# A nanobody against a bacterial HMA domain-containing protein

Target sequence: MSIKIKVNGMSCGHCKDRVEKGLAQLSGVKAVRVDLKAGTAEVEGDVTDDTLRTAIDDLGYTYGGHV

Starting nanobody: QVQLVESGGGLVQAGGSLRLSCAASGRTAGVRRMGWFRQAQGKEREFVATIGWLSGIIYYTNSVKGRFTISRDDATNTVYLQMNSLKPEDTAIYYCAARLPSGSIGYESESDYKYWGQGTQVTVSS

Folding the sequences together gives this model.
């Protein structure tokens, strides 16, 4: 299962690594791929939209919804 | 207003363990992350570990990975730092810090955290 979400506020050189490593800690997540230019994260695994929203907010970014 | 009170510091021999506690009180509903920083004499305060309030997402500075464990007890609004395999270079004042949901996209800088405790001394002797 794969879900792509919009993540606003990823403006730094290290944002990709932070989001990828952070989301990878969530239960059920198998892989995370961030596209800084698109401002998106593609999340592979069994994880809910609410869990991803909470995690993105926690990391200090803005959750922009399901793509 | 969030108040943070650290405890658990002390003197320990190298190789030993300590567990630090940070109790949060006041208007804690807005807290996004809590973390630990430390300041050795003559040095700048440095990031140690952080944990997300709801997400549970954890980050550590490299020098403590595998030795320190941060955790949170939801029932008591308390964050812990379990410090194992302590070394003399871990000697420092350890500060608890809390972040609200505003402006910051990092977790490693002092400017990412609004509320701070007064610190607890950890001294590791050889």

The site is mostly helical. One target helix presents R18, G22 and Q25, another presents T54, A55, D58 and L59, and loops add L26, G60 and Y61. Numbering runs sequentially along each chain, with no antibody scheme, and target residues are labelled "target". All structures and binding effects here are computed, not measured. Each variant is compared with its parent, the best design so far.

## CDR2 and CDR1 against the helices

Y59R, in CDR2, ranks far lower than the starting design. The tyrosine hydrogen-bonds to the backbone of target R18 and packs on target L59, while the variant has no reliable pose. Arginine probably suits this spot poorly, trading an aromatic ring for positive charge near another arginine.

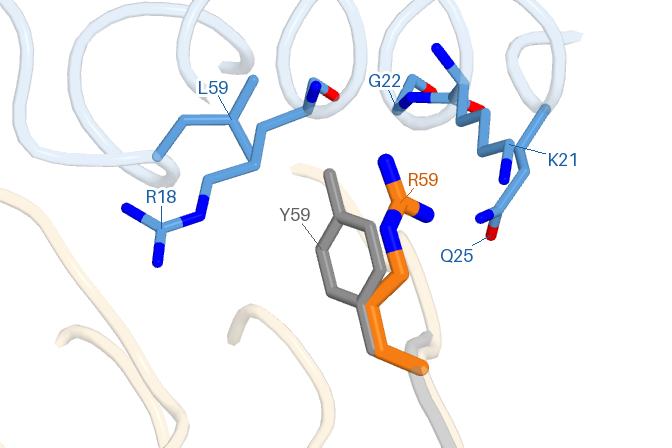
Y59R overlaid on the parent's pose near target R18, G22 and L59, with the old side chain gray, the new one orange and target residues blue. Throughout, dashed lines are the polar contacts of just the one model drawn; the description keeps to bonds found in a majority of the models.

R33M, in CDR1, ranks far higher and becomes the parent. It gives up a salt bridge to target D58, and methionine only grazes target D58 and L59. However, R32 now packs on that aspartate and the backbones of W53 and L54 hydrogen-bond to it, although I57 loses target L59. Removing the arginine may let CDR2 settle around the carboxylate.

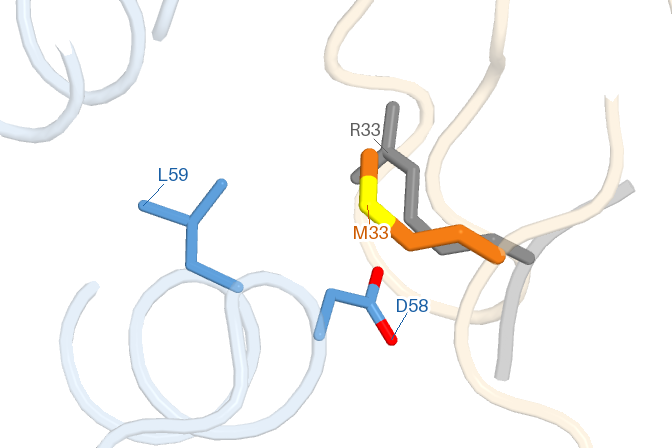
R33M beside target D58 and L59.

Together, R32G, M33N, W53R and I57V are strongly disfavored by the calculation. In the parent, the first three positions contact target D58, at least lightly, and I57 packs on target G22, L26 and A55. Smaller side chains may leave gaps, but with no dependable pose the cause stays open.

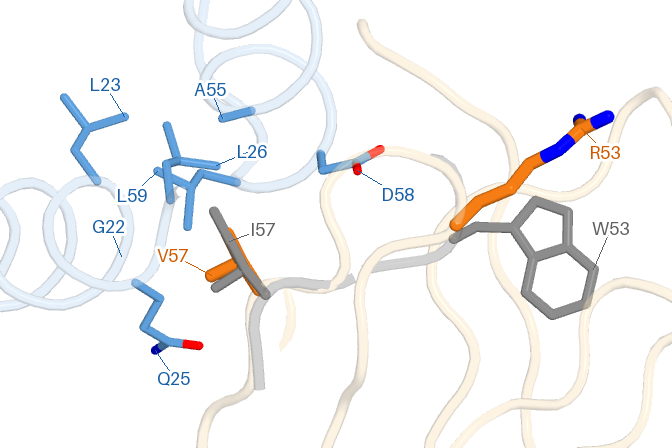
I57V and W53R near target G22, L26, A55 and D58.

## CDR2 and CDR3 around target R18 and D58

G52Y, Y59L, R99G and E108A together also rank far lower, and cannot be placed with confidence. The set adds bulk beside target D58 and removes the side chains that hydrogen-bond to the target backbone at R18 and G22 (Y59) and L59 (R99). It also removes E108's salt bridge to target R18. Any of these could contribute.

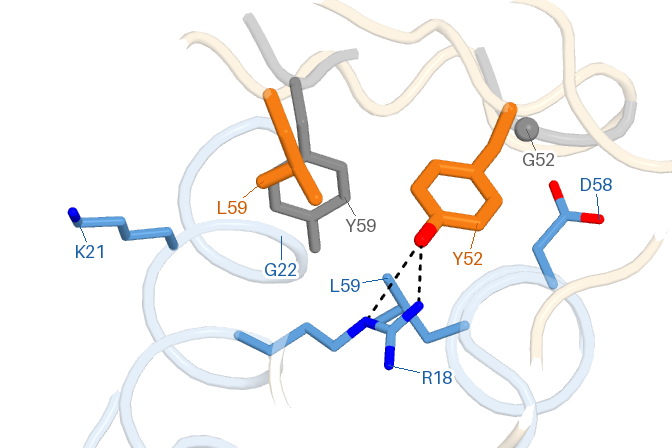
Y59L and G52Y near target R18, G22, D58 and L59.

E108D, in CDR3, ranks about level, so the parent stays. The shorter acid keeps the salt bridge to target R18, though Y59 loses its hydrogen bond to target G22. Charge seems to matter more than reach here.

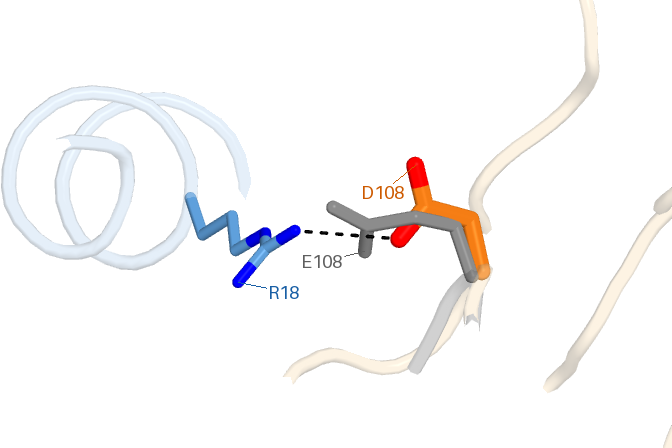
E108D beside target R18.

R32S, in CDR1, also leaves the ranking essentially unchanged and is not kept. Serine packs on target D58 as arginine does, suggesting that this contact needs no positive charge. Elsewhere, I57 gains target L59 and I105 gains target G60 and Y61, while L54's packing on target D58 and Y59's bond to target G22 disappear.

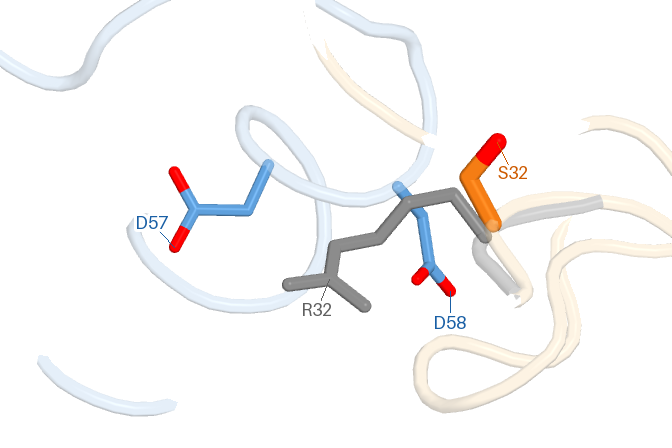
R32S beside target D57 and D58.

S55Y is expected to be a much weaker binder. This CDR2 serine packs on target T54 and A55 and hydrogen-bonds to target D58 through both backbone and side chain. The variant has no convincing pose, plausibly because tyrosine is too large to put its hydroxyl in the same place.

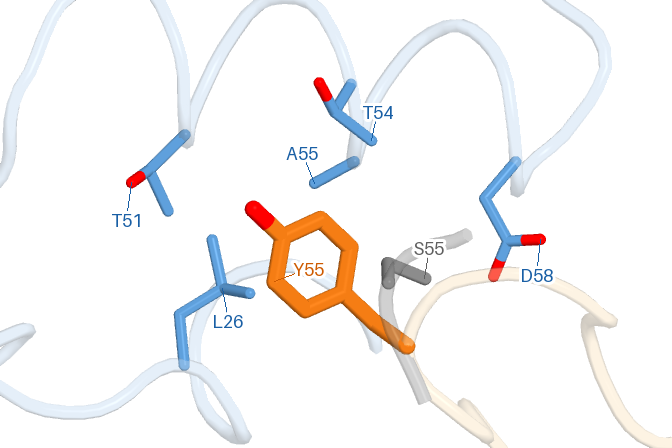
S55Y near target T54, A55 and D58.

Combining G52K, S55P, G56A and I105K ranks far lower and changes the pose. K52 forms a salt bridge to target D58, and K105 forms one to target D57 in place of a backbone hydrogen bond to target R18. P55, with neither hydroxyl nor backbone NH, only packs on target T54, and A56 makes no lasting contact. Two new salt bridges apparently cannot offset what is lost.

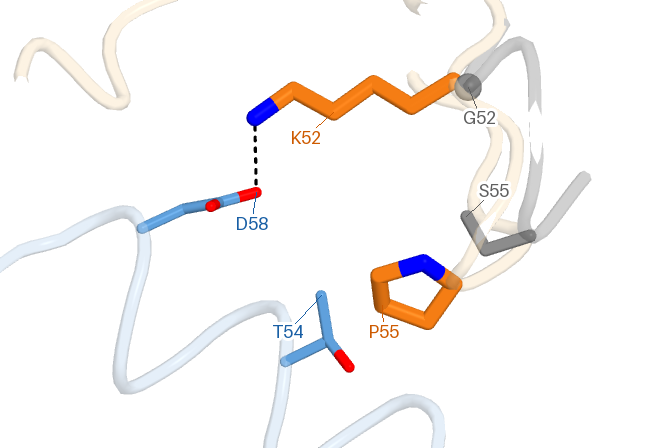
S55P and G52K near target T54 and D58, with the parent overlaid on the new pose.

L54H ranks higher and is carried forward. Leucine packs on target T54 and D58. Histidine gives up that packing, keeps the backbone hydrogen bond to target D58 and adds one from its side chain. A polar donor seems a better neighbor for the carboxylate than a hydrocarbon.

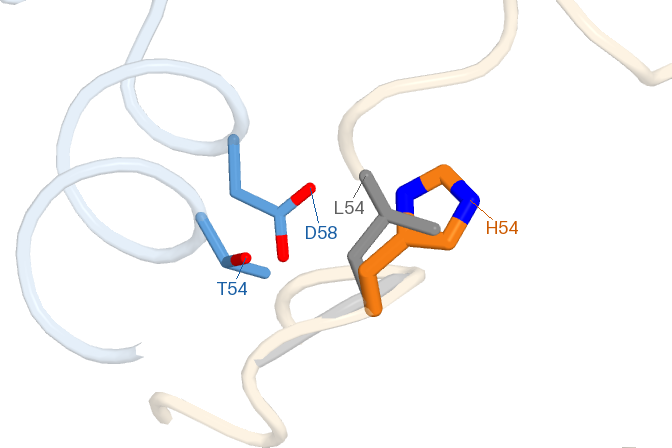
L54H beside target T54 and D58.

## The target surface near G22 and Q25

The calculation strongly disfavors G56E, I57W, Y59T and R99L together, and finds no reliable pose. An acid replaces a glycine near target Q25 and D58, and a bulky indole replaces the isoleucine on target G22, L26 and A55. The side chains of Y59 and R99, which bond to the target backbone, go too. Repulsion, crowding and lost bonds are all possible causes.

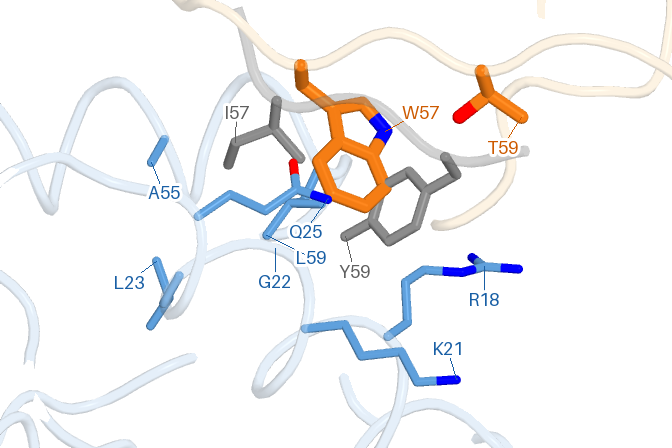
I57W and Y59T near target R18, G22, A55 and L59.

I58T ranks about the same as the parent and is dropped. The CDR2 backbone still hydrogen-bonds to target Q25, and threonine adds a side-chain bond to it. That extra bond may gain little because water can satisfy the same groups.

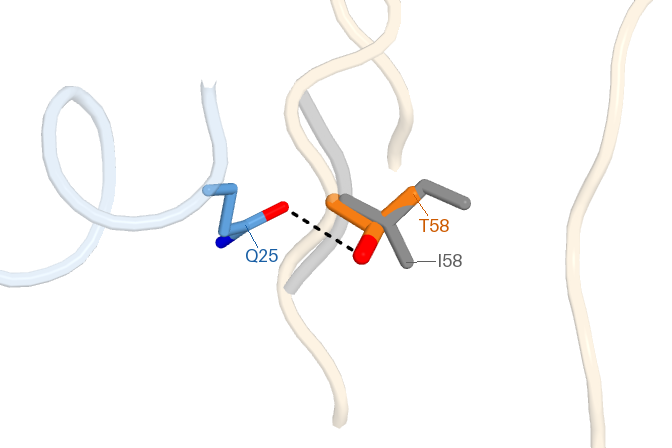
I58T beside target Q25.

I57K with P101T, G106A and Y107H ranks far lower, without a trustworthy pose. Lysine brings charge to the nonpolar patch at target G22, L26 and A55, which is a plausible cost. But the CDR3 mutations also alter Y107's packing on target R18 and the light contacts of P101 (target G60) and G106 (target R18), so the effects cannot be separated.

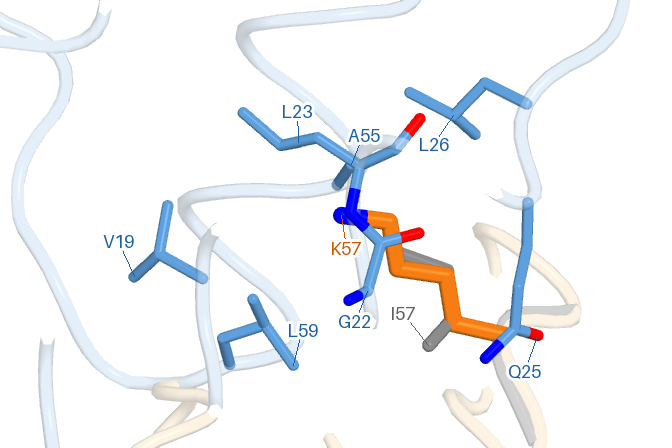
I57K overlaid on the parent's pose near target G22, L26, A55 and L59.

## The target's Y61 loop and the two helices

A29S, G106M, Y107D and E108D together are favored by the calculation and become the parent. Where glycine only brushes target R18, M106 packs on target G60 and Y61 and makes a backbone hydrogen bond to the latter. D107 gives up packing on target R18, merely grazing it and target H14, while D108 keeps the salt bridge. Position 29 has no steady contact either way, and M33 now packs on target D58. M106 is a tempting explanation, especially as E108D alone is neutral in an earlier parent, but no variant isolates it.

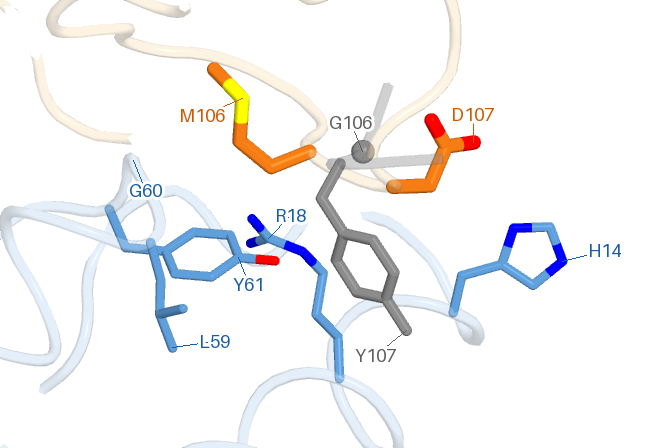
G106M and Y107D near target H14, R18, G60 and Y61.

Y59R, now on this parent, ranks far lower. Tyrosine's packing on target R18, G22 and L59 and its bond to the target backbone give way to a positive charge close to target R18. M33 also loses target L59. This supports the earlier inference of lost packing plus repulsion.

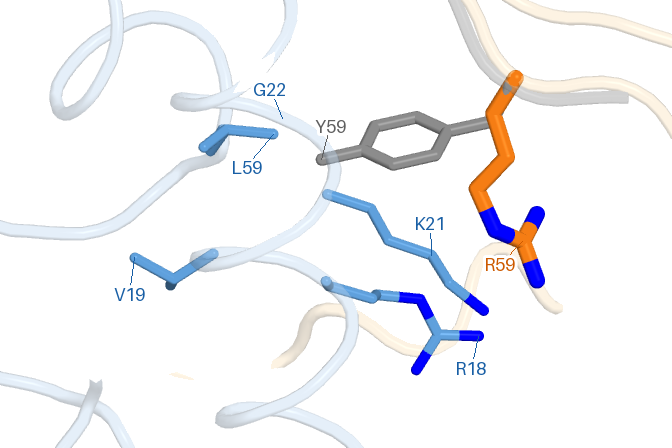
Y59R near target R18, G22 and L59.

With R32W, H54F, M106S and D108Y, the nanobody is expected to be a much weaker binder. No pose is dependable, but the set puts bulk beside target D58 and removes histidine's donor to it, methionine's bulk against target Y61 and the acid paired with target R18. Their individual shares are unknown.

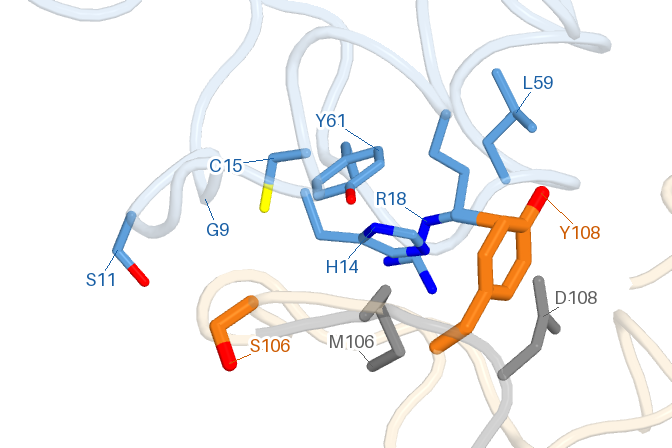
M106S and D108Y near target H14, C15, R18 and Y61.

H54F, I57K, I58T and D108Y together rank far lower, again with no settled pose. I58T, facing target Q25, is tolerated alone in an earlier parent. Suspicion therefore falls on the lost side-chain partners for target D58 and R18, and on the charge entering I57's nonpolar patch.

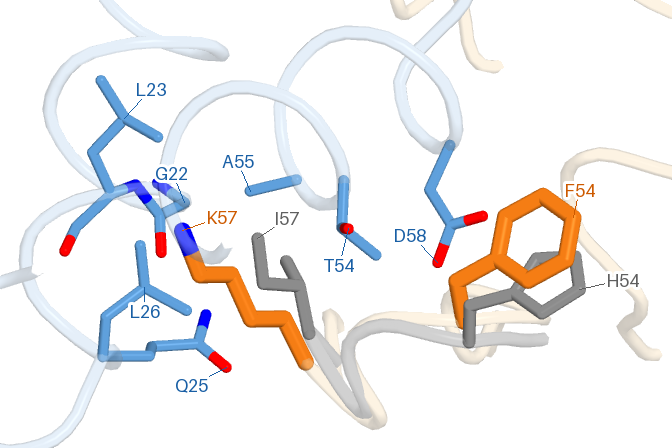
H54F and I57K overlaid on the parent's pose near target G22, L26, A55 and D58.

## What the target wants

The best design carries A29S, R33M, L54H, G106M, Y107D and E108D. It ranks far higher than the start and has a confidently predicted interface.

Final sequence: QVQLVESGGGLVQAGGSLRLSCAASGRTSGVRMMGWFRQAQGKEREFVATIGWHSGIIYYTNSVKGRFTISRDDATNTVYLQMNSLKPEDTAIYYCAARLPSGSIMDDSESDYKYWGQGTQVTVSS

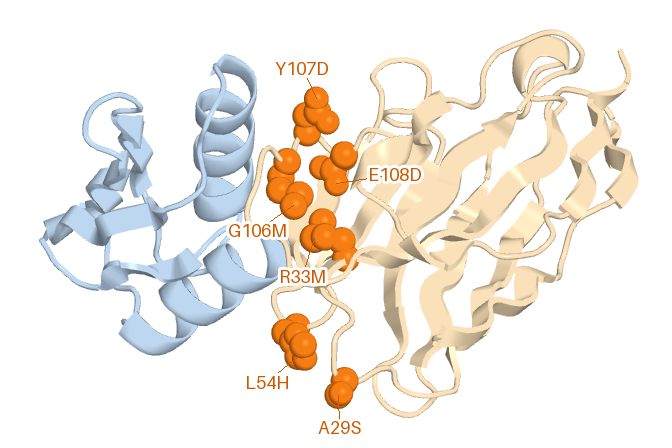
The final complex, with the target pale blue, the binder pale orange and side chains that differ from the start as orange spheres.

The predictions favor surrounding target D58 with hydrogen-bond donors: the backbone of binder residues 53–55, histidine at 54 and a small serine at 55. At 33, methionine is preferred to arginine despite the lost salt bridge.

Between the helices, the favored designs keep nonpolar I57 and aromatic Y59 on target G22 and L59, with R99 bonding to the backbone of target L59. They pair target R18 with either acid at 108, and the best one lays M106 against target G60 and Y61. Binder positions 32 and 58 tolerate the small polar residues tried.

The clearest things to avoid are arginine at 59 and tyrosine at 55. Charge at 57, bulk at 52 and loss of the acid at 108 also look unfavorable, though that evidence comes only from combined mutations.